Substitutions in a nanobody against a Ciona fibrinogen C-terminal domain protein

The target was a fibrinogen C-terminal domain-containing protein from Ciona, and the sequence used may represent a single domain of it. The site was made mostly of loops, with a small contribution from a helix, and the binder was a nanobody (VHH). All structures and binding outcomes described here were predicted by computation, and none was measured experimentally.

Target sequence: SGVFPVWLLSRYRIIYVYCDMDVVSNISSKRGWITIQRRLNGEINFYRNWKSYANGFGNPNGEYWVGLENIHLLTYQDVAFFYFNYYDTPPHLRLDFEDNDGVTAYVHYKTFIVSNEENNYAIESILLSGGNALTKGALPLEKDDFSTFDRNNGPFDILNCGEKLHSGWWFYVCGDSNLNGPYPKQGDKNSQSNIYWFRWETINPNNTAFKKVSMKL

Starting nanobody sequence: QWQLVESGGGLVQAGGSLRLSCTASGFDSEDMLIGWYRQTAGNEREWVAFIYKNGLTFYADSVKGRFTISRDNAKNTVYLQMNSLKPEDTAVYYCAALVARREGRIRTVIDYWGQGTPVTVSS

Computed backbone of the complex, before any changes:
């Protein structure tokens, strides 16, 4: 695992991403996963405006958000990457969780495609495949628009989820997930006031807040 | 058949308090906000406070710190505690349910309204 360059073909520029080489999956044959978001220790502020979420922030060696424009290009596979096979067709998304009790879980989507800025970086296509952080009937990621505090793309004008939850995310009414939420303080529970995943108490009855989360393609 | 049953209005002196309640029933979607708008004579209705089923609350700037919205999920009843009332809070308060619908990427919101309860704050 380490930091690798990715060439954005239509943009003639290079971005740097953390590649996780330690993921084992019976659903995907690729050797490495490109990390698009990582939370470890709370050193990076995730309460950012639209431009920041579009362009990315943080450091691939630590906590970061790779940027919605870059996520769009990665999910459209408009990139060149020469170091290992990372392609699935259609692209996959893996979420990894570890709470402050050391309890871990994951979710795997066998389709994940993010649209361009004119379409508010909406999740254009998403299809759940598996994982053990699932609640029956729950759909914590759906075909929703991305919103930040300064660009509310949700269904209710009066409900600015980005401002309320101090983050950028694919909010609806605000929704059943927020991996970009504020980093929890010691002793916190899993709640919408921080990094959040619906019904974590079904996995850990203590409903302990998250120590680490990541999103990977 | 849906219903929004509201109560708790009246006359109060400035600095006083009132508690409004609204019970929602007969809705076939849980994906909704319940709360209040208010309307003064000759003006459009303005939103006041809303709560979602998961406990998230939202307040207009004019009422932050003075009004508190809460929900009793067992009774499907929403309460608006109005403290430190001012003459400018005088209005008809309407319980409202804002029901979101999703059809692919199409998002629509349907508004449902109670009959309104008058609140008068005297100086």

Residues are numbered sequentially along each chain, without an antibody numbering scheme. In the starting model, the nanobody's CDR2 lay against target I158, L159, K164, V173, C174 and Q192, with L33 of CDR1 and framework W47 packing alongside. CDR3 covered target P155, F156 and Y172 and extended arginines toward the target's acidic E142, D144 and D145. Each trial was made from, and compared with, the working design, meaning the best variant up to that point.

1. The first trial combined F50→R + A100→P + R107→Q. F50 in CDR2 had packed against target I158, while in CDR3, A100 had touched target F156 and Y172, and R107 had met Y172 and formed a salt bridge with target D144. Predicted binding was weaker, and the starting design was kept. The variant could not be placed reliably on the target. A charge beside a nonpolar side chain, a constrained backbone and a lost ion pair were all possible causes.

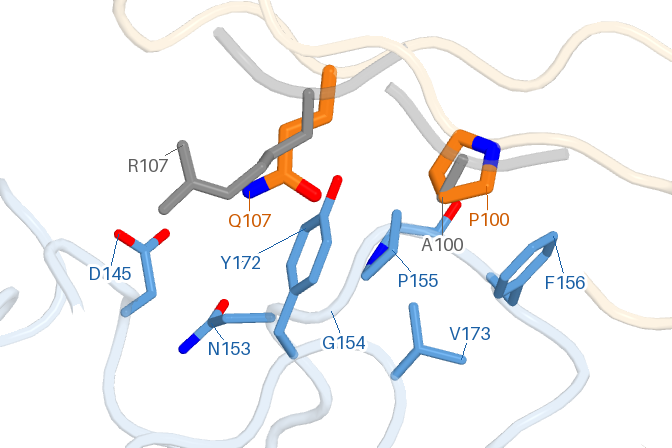
R107→Q and A100→P are shown near target D145, P155, F156 and Y172, with old side chains in gray, new ones in orange and target residues in blue. Each close-up shows one of several predicted models, with close polar atoms joined by dashes; the discussion ignores those that don't recur across predictions.

2. D31→I + A100→I + R101→Y replaced the alanine resting on target F156 and Y172, along with two residues that only grazed Y172, D31 in CDR1 and R101 in CDR3. The variant was predicted to bind worse. Its position on the target was uncertain. Isoleucine may have been too large for the alanine's place, although its effect could not be separated from the others.

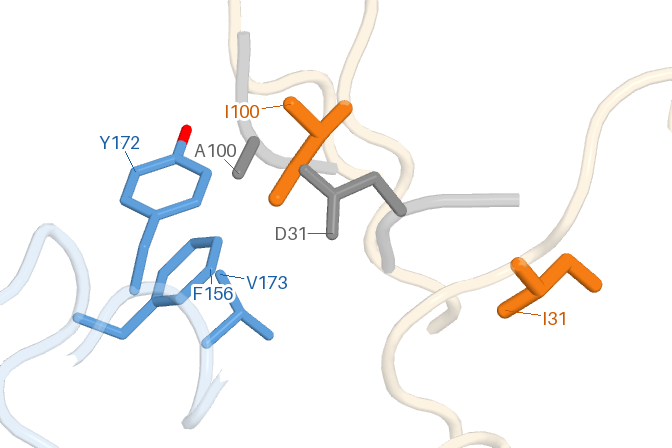
A100→I and D31→I are shown with target F156, Y172 and V173.

3. A100→Y + R102→T + V109→L lay wholly within CDR3. A100 had contacted target F156 and Y172, and V109 target P155 and F156. R102 had lain against Y172 while pairing with target E142 and D144. Predicted affinity fell, and no dependable complex emerged. Crowding by the tyrosine or removal of the positive charge could have contributed.

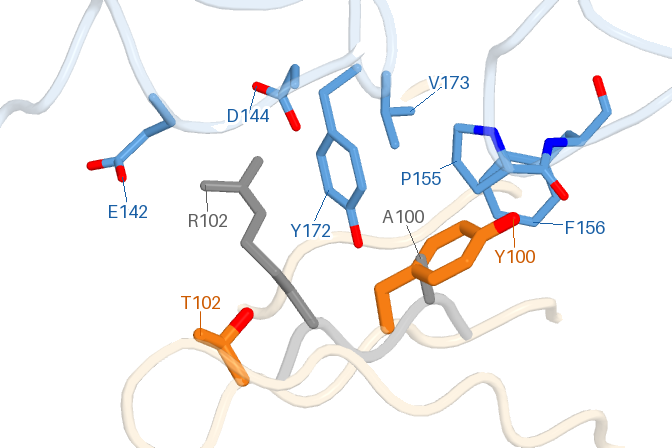
A100→Y and R102→T are shown near target E142, D144, F156 and Y172, with the variant laid onto the earlier design's pose.

4. R102→W + R105→D + R107→V exchanged the CDR3 arginines that had formed salt bridges to the target: R102 with E142 and D144, R105 with D145, and R107 with D144. The combination was predicted to be damaging. New contacts could not be assigned with confidence, but a loop that had lost positive charges and gained a negative one was probably a poorer match for this acidic patch.

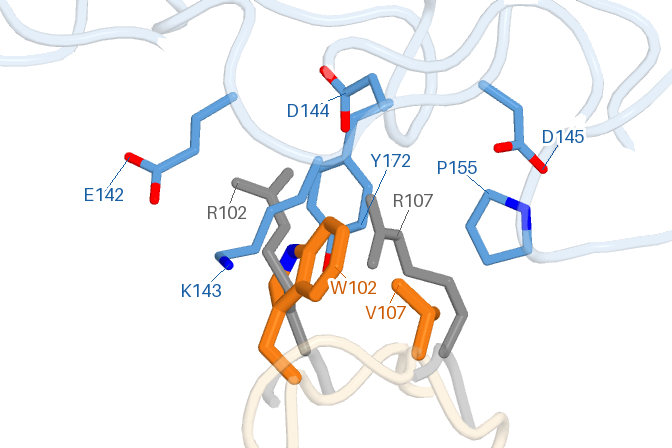
R107→V and R102→W appear beside target E142, D144, D145 and Y172.

5. A100→V + R102→F + R107→L put hydrophobic side chains at positions that had all touched target Y172, with both arginines also pairing with target D144. This variant, too, was predicted to bind worse. Its binding mode was unresolved, so the result suggested only that a greasier surface around Y172 was not sufficient for a gain.

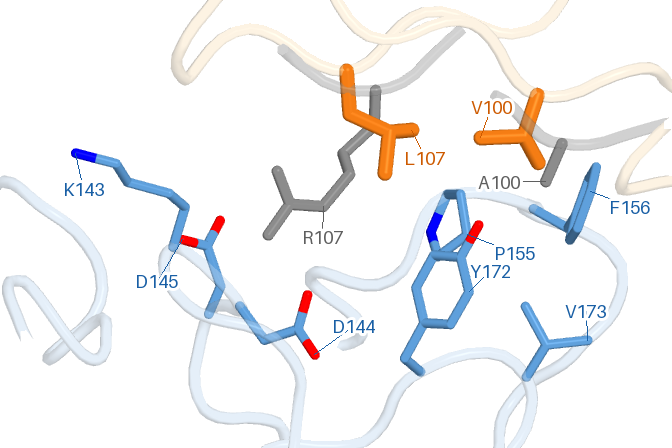
R107→L and A100→V are drawn with target D144, P155, F156 and Y172.

6. The single substitution L98→F enlarged a CDR3 residue that had packed against target F156. Predicted binding weakened, and the model gave no trustworthy placement. Although two aromatic rings can pack well together, the space beside F156 apparently suited the smaller, more flexible leucine.

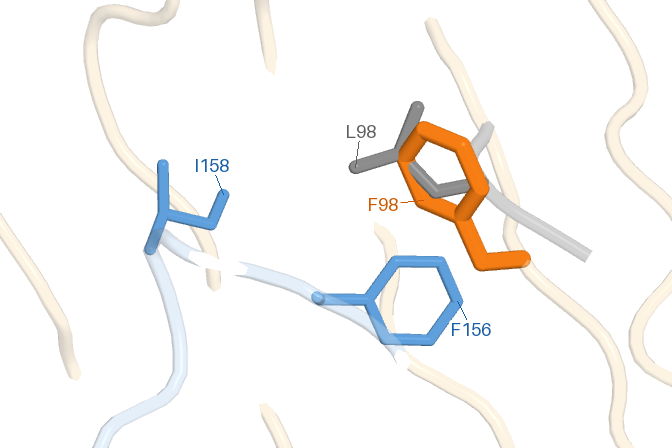
L98→F is shown beside target F156 and I158.

7. In D31→W + L98→Q + R102→F, the original aspartate had brushed target Y172, the leucine had rested on target F156, and the arginine had engaged target E142, D144 and Y172. Predicted affinity dropped. With no reliable structure to inspect, a polar glutamine against F156 remained one plausible cause among several.

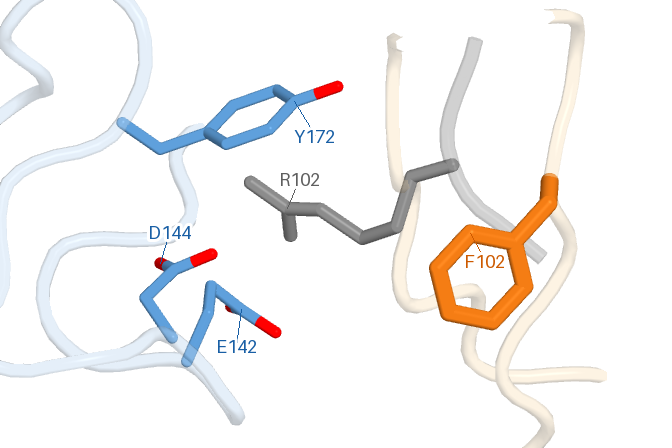
R102→F is shown with target E142, D144 and Y172.

8. R102→F was then made alone, replacing the arginine that had paired with target E142 and D144 and lain against target Y172. It was predicted to be tolerated, with about the same result as the working design, and was not carried forward. F102 still packed against Y172, and binder D31 gained a hydrogen bond to that tyrosine. Binder R107 left D144 and Y172 to pack on target P155 and hydrogen-bond to its backbone, while binder V109 lost touch with P155. These adjustments may have offset the missing salt bridges. R102→F by itself was therefore unlikely to explain trials 5 and 7.

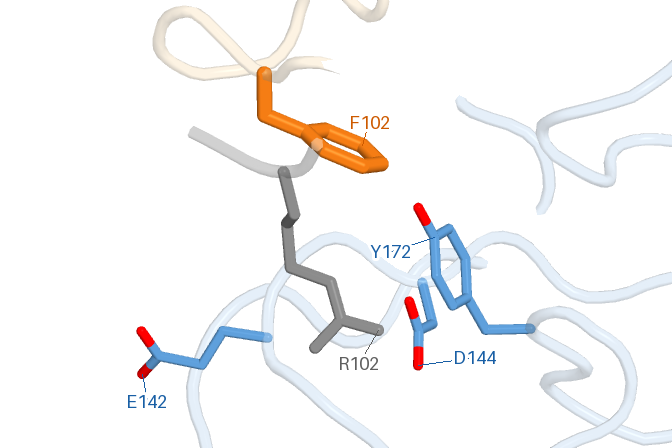
The lone substitution R102→F appears among target E142, D144 and Y172.

9. D31→W + T57→Q + L98→V altered every CDR. D31 had lightly touched target Y172, T57 had made a backbone hydrogen bond to target K164, and L98 had contacted target F156. Predicted binding was weaker, and the arrangement of the complex was uncertain. Valine may have been too short to reach F156, or tryptophan too bulky at position 31.

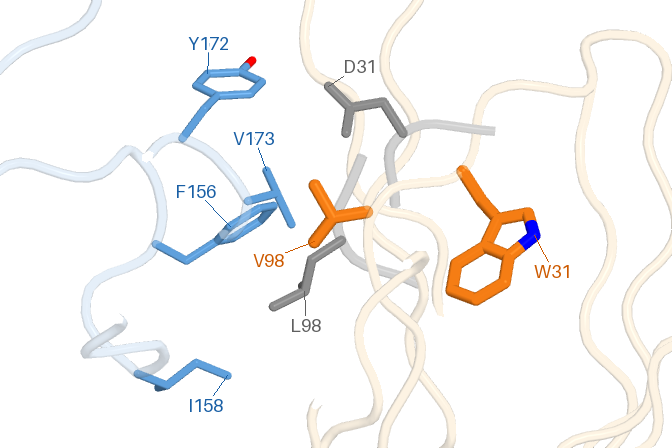
L98→V and D31→W are shown near target F156, I158, Y172 and V173, with the variant superimposed on the earlier design's pose.

10. Y52→L replaced a CDR2 tyrosine that had packed against target V173. Predicted affinity rose sharply, and the variant became the working design. L52 kept V173 and also reached target L159 and C174. Elsewhere, binder L56 gained contact with target L165 and binder D31 with V173, although the salt bridges from R102 to target E142 and from R107 to target D144 were lost. The compact leucine probably fitted this nonpolar patch better than the long tyrosine, letting CDR2 settle more closely.

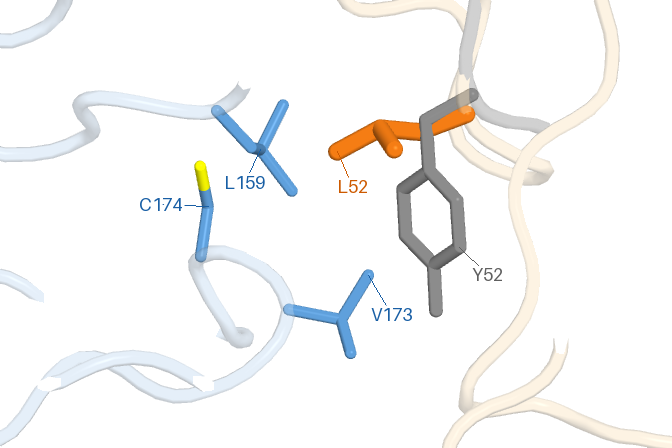
Y52→L is shown against target L159, V173 and C174.

11. L98→I + V99→E + R102→K was made in the new working design, where L98 packed against target F156, V99 scarcely reached it, and R102 touched target L141 and Y172 while pairing with target D144. The variant was predicted to bind worse. I98 still met F156, E99 remained peripheral, and K102 retained D144 and Y172, though binder V109 slipped off target P155. Such modest differences in contact did not clearly explain the result.

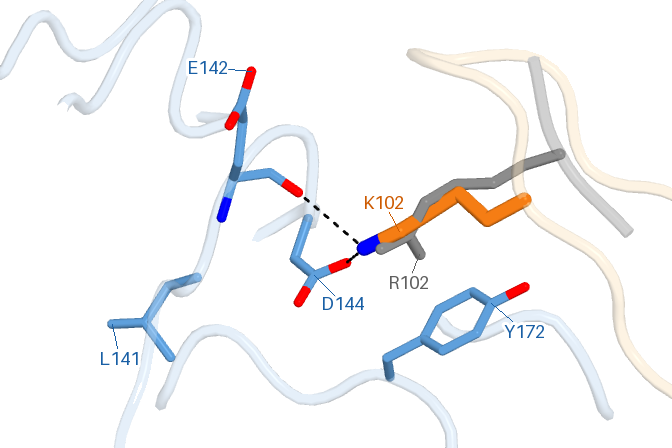
R102→K is drawn with target L141, E142, D144 and Y172.

12. The next trial was D31→W + F58→E + V109→F. D31 had packed against target Y172 and V173, F58 in CDR2 against target L159, K164 and C174, and V109 against target P155 and F156. Predicted binding was much weaker, with no credible placement of the nanobody. Trading a well-packed ring for a carboxylate was a likely cost, even near a lysine, but either bulky substitution could also have contributed.

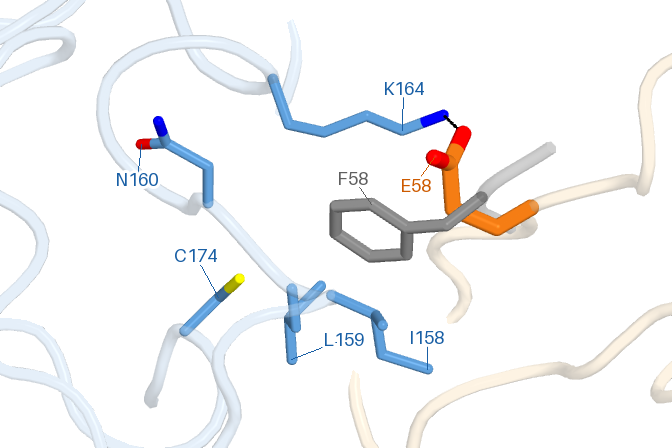
F58→E is shown among target I158, L159, K164 and C174.

13. T57→D + R102→Y + R107→F changed a set of polar contacts. T57 had bonded through its backbone to target K164, and R102 had engaged target L141, D144 and Y172. R107, in this working design, had paired with target D145 and hydrogen-bonded to the backbone of target N153. Predicted affinity fell. D57 kept the backbone bond and added a salt bridge to K164, and F107 met target P155, but Y102 only skimmed Y172. Binder A100 lost Y172 and binder V109 lost P155, so losses along CDR3 may have outweighed the new ion pair.

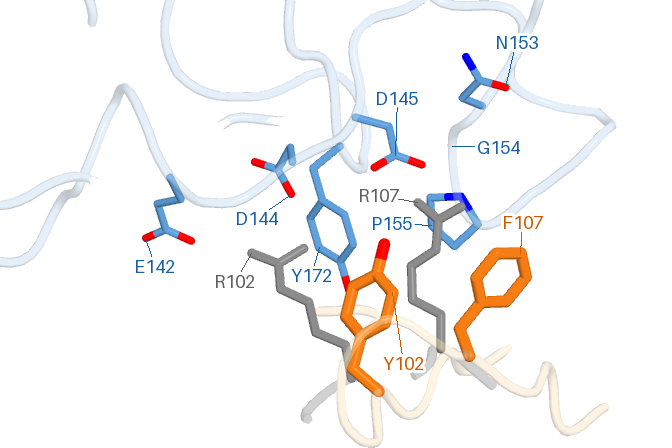
R107→F and R102→Y appear with target D144, D145, N153, P155 and Y172.

14. D111→I changed a CDR3 residue that had made no lasting contact with the target. Predicted binding was essentially unchanged, and the substitution was not kept. Isoleucine likewise found no steady partner, which probably explained the neutral result, although binder R107 regained its salt bridge to target D144.

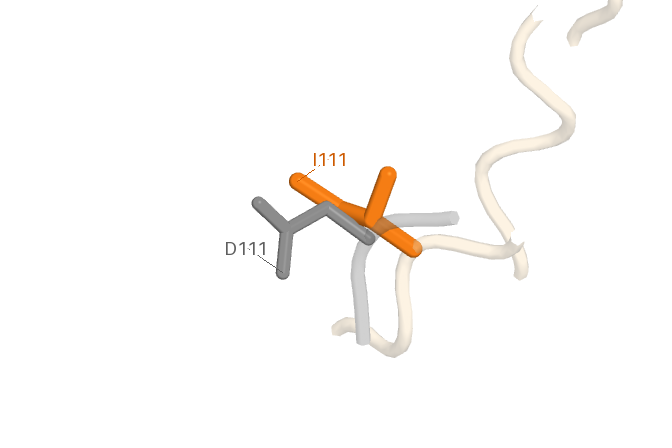
D111→I is shown with no target residue close enough to be drawn.

15. L33→P + R107→P + I110→E introduced prolines into CDR1 and CDR3. L33 had packed against target F156 and L159, R107 had engaged target D145 and N153, and I110 had lacked a steady contact. The combination was predicted to be advantageous, and all three substitutions entered the working design. P33 lay against target L159 and V173, P107 lay against target P155 and Y172, and E110 made no consistent contact. Binder R102 recovered its packing with target E142, while binder D31 lost its packing and binder L52 lost L159. The prolines may have stiffened the loops while supplying compact nonpolar surfaces, but no substitution was tested alone.

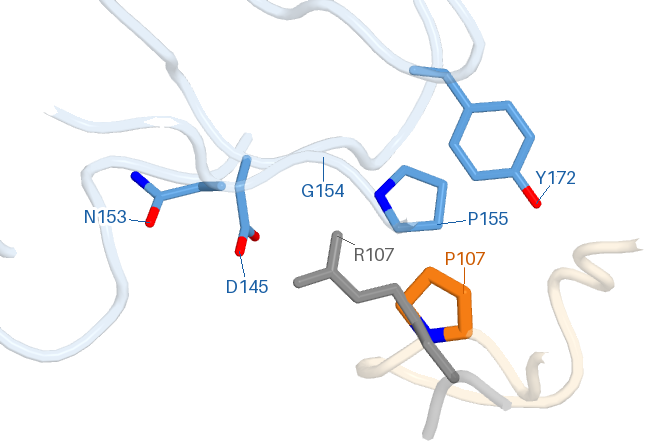
R107→P is shown near target D145, N153, P155 and Y172.

16. L56→S shortened a CDR2 side chain that had rested on target K164, L165 and C174. The variant was predicted to bind far worse. Serine formed a hydrogen bond to target Q192, but the leucine's packing disappeared and binder L52 also lost C174. A hydrogen bond, which must compete with water, was apparently poor compensation for that buried nonpolar surface.

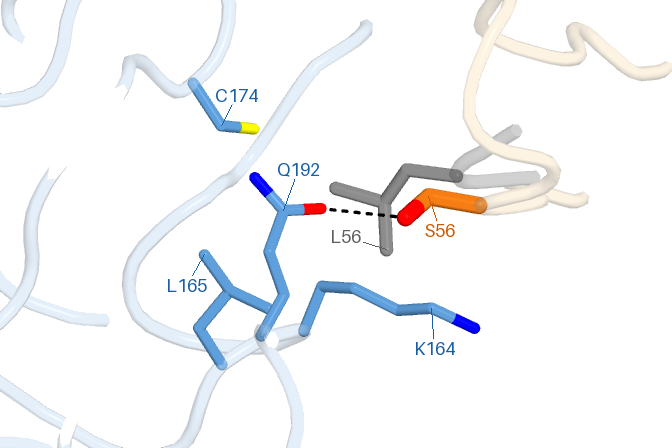
L56→S is drawn with target K164, L165, C174 and Q192.

17. F50→T removed the CDR2 ring that had packed against target I158. Predicted affinity fell steeply. T50 touched target L159 instead, as did binder L52, and binder R105 reached target N119. These new contacts seemingly could not replace a broad aromatic face over I158, an interpretation also consistent with trial 1.

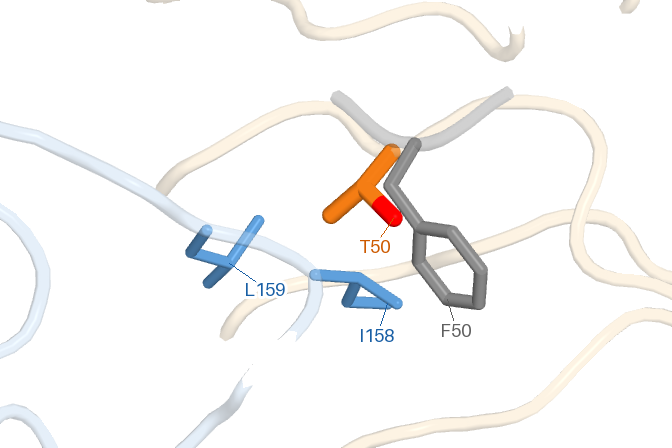
F50→T is shown beside target I158 and L159.

18. R102→W replaced the arginine that now packed against target E142 and Y172 and formed a salt bridge with target D144. It was predicted to be severely damaging and was not kept. Tryptophan packed against Y172 and hydrogen-bonded to it, but the contacts with both acids vanished, and binder P107 lost Y172. Since phenylalanine had been tolerated in trial 8, charge alone was an incomplete explanation. The larger ring may have disturbed the loop, or R102 may have mattered more once R107 was gone.

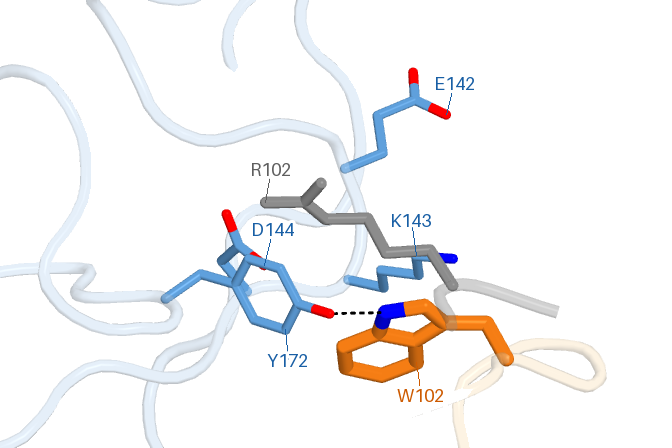
R102→W appears with target E142, K143, D144 and Y172.

The best design overall was that of trial 15, carrying L33→P + Y52→L + R107→P + I110→E. It was predicted to bind far better than the starting nanobody, and its interface was modelled with confidence.

Final nanobody sequence: QWQLVESGGGLVQAGGSLRLSCTASGFDSEDMPIGWYRQTAGNEREWVAFILKNGLTFYADSVKGRFTISRDNAKNTVYLQMNSLKPEDTAVYYCAALVARREGRIPTVEDYWGQGTPVTVSS

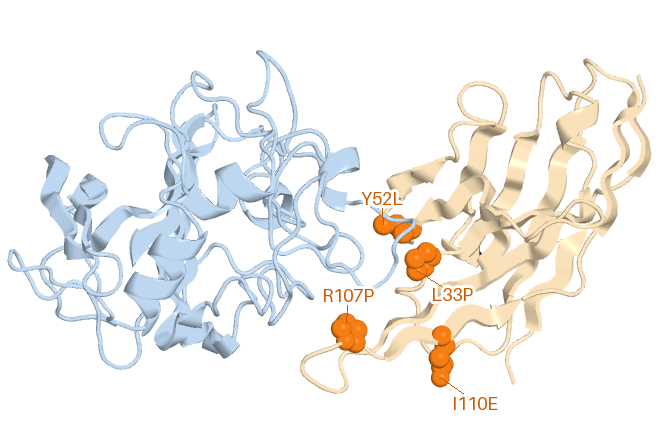
The whole final complex is shown with the target in pale blue, the binder in pale orange and the side chains that differ from the start as orange spheres.

The predictions favored a closely fitted hydrophobic CDR2 over target I158, L159, K164, L165, V173 and C174. Single substitutions gave the clearest evidence, preferring phenylalanine to threonine at binder position 50, leucine to tyrosine at 52, and leucine to serine at 56. Binder W47 and F58 completed this surface, with hydrogen bonds from N54 to target Q192 and from the T57 backbone to target K164.

Around target P155, F156 and Y172, the favored binder presented small or medium nonpolar side chains: L98, A100, P107 and V109, with P33 nearby on target L159 and V173. Of these positions only 98 was varied alone, and the prolines were supported only as a set with E110. Arginine was the safest choice at binder position 102, where it served both target Y172 and D144. The predictions argued against small polar residues in place of the packed CDR2 side chains, phenylalanine at 98 and tryptophan at 102. Less directly, they also argued against enlarging binder positions 31 and 100, or removing all the arginines facing the target's acidic patch.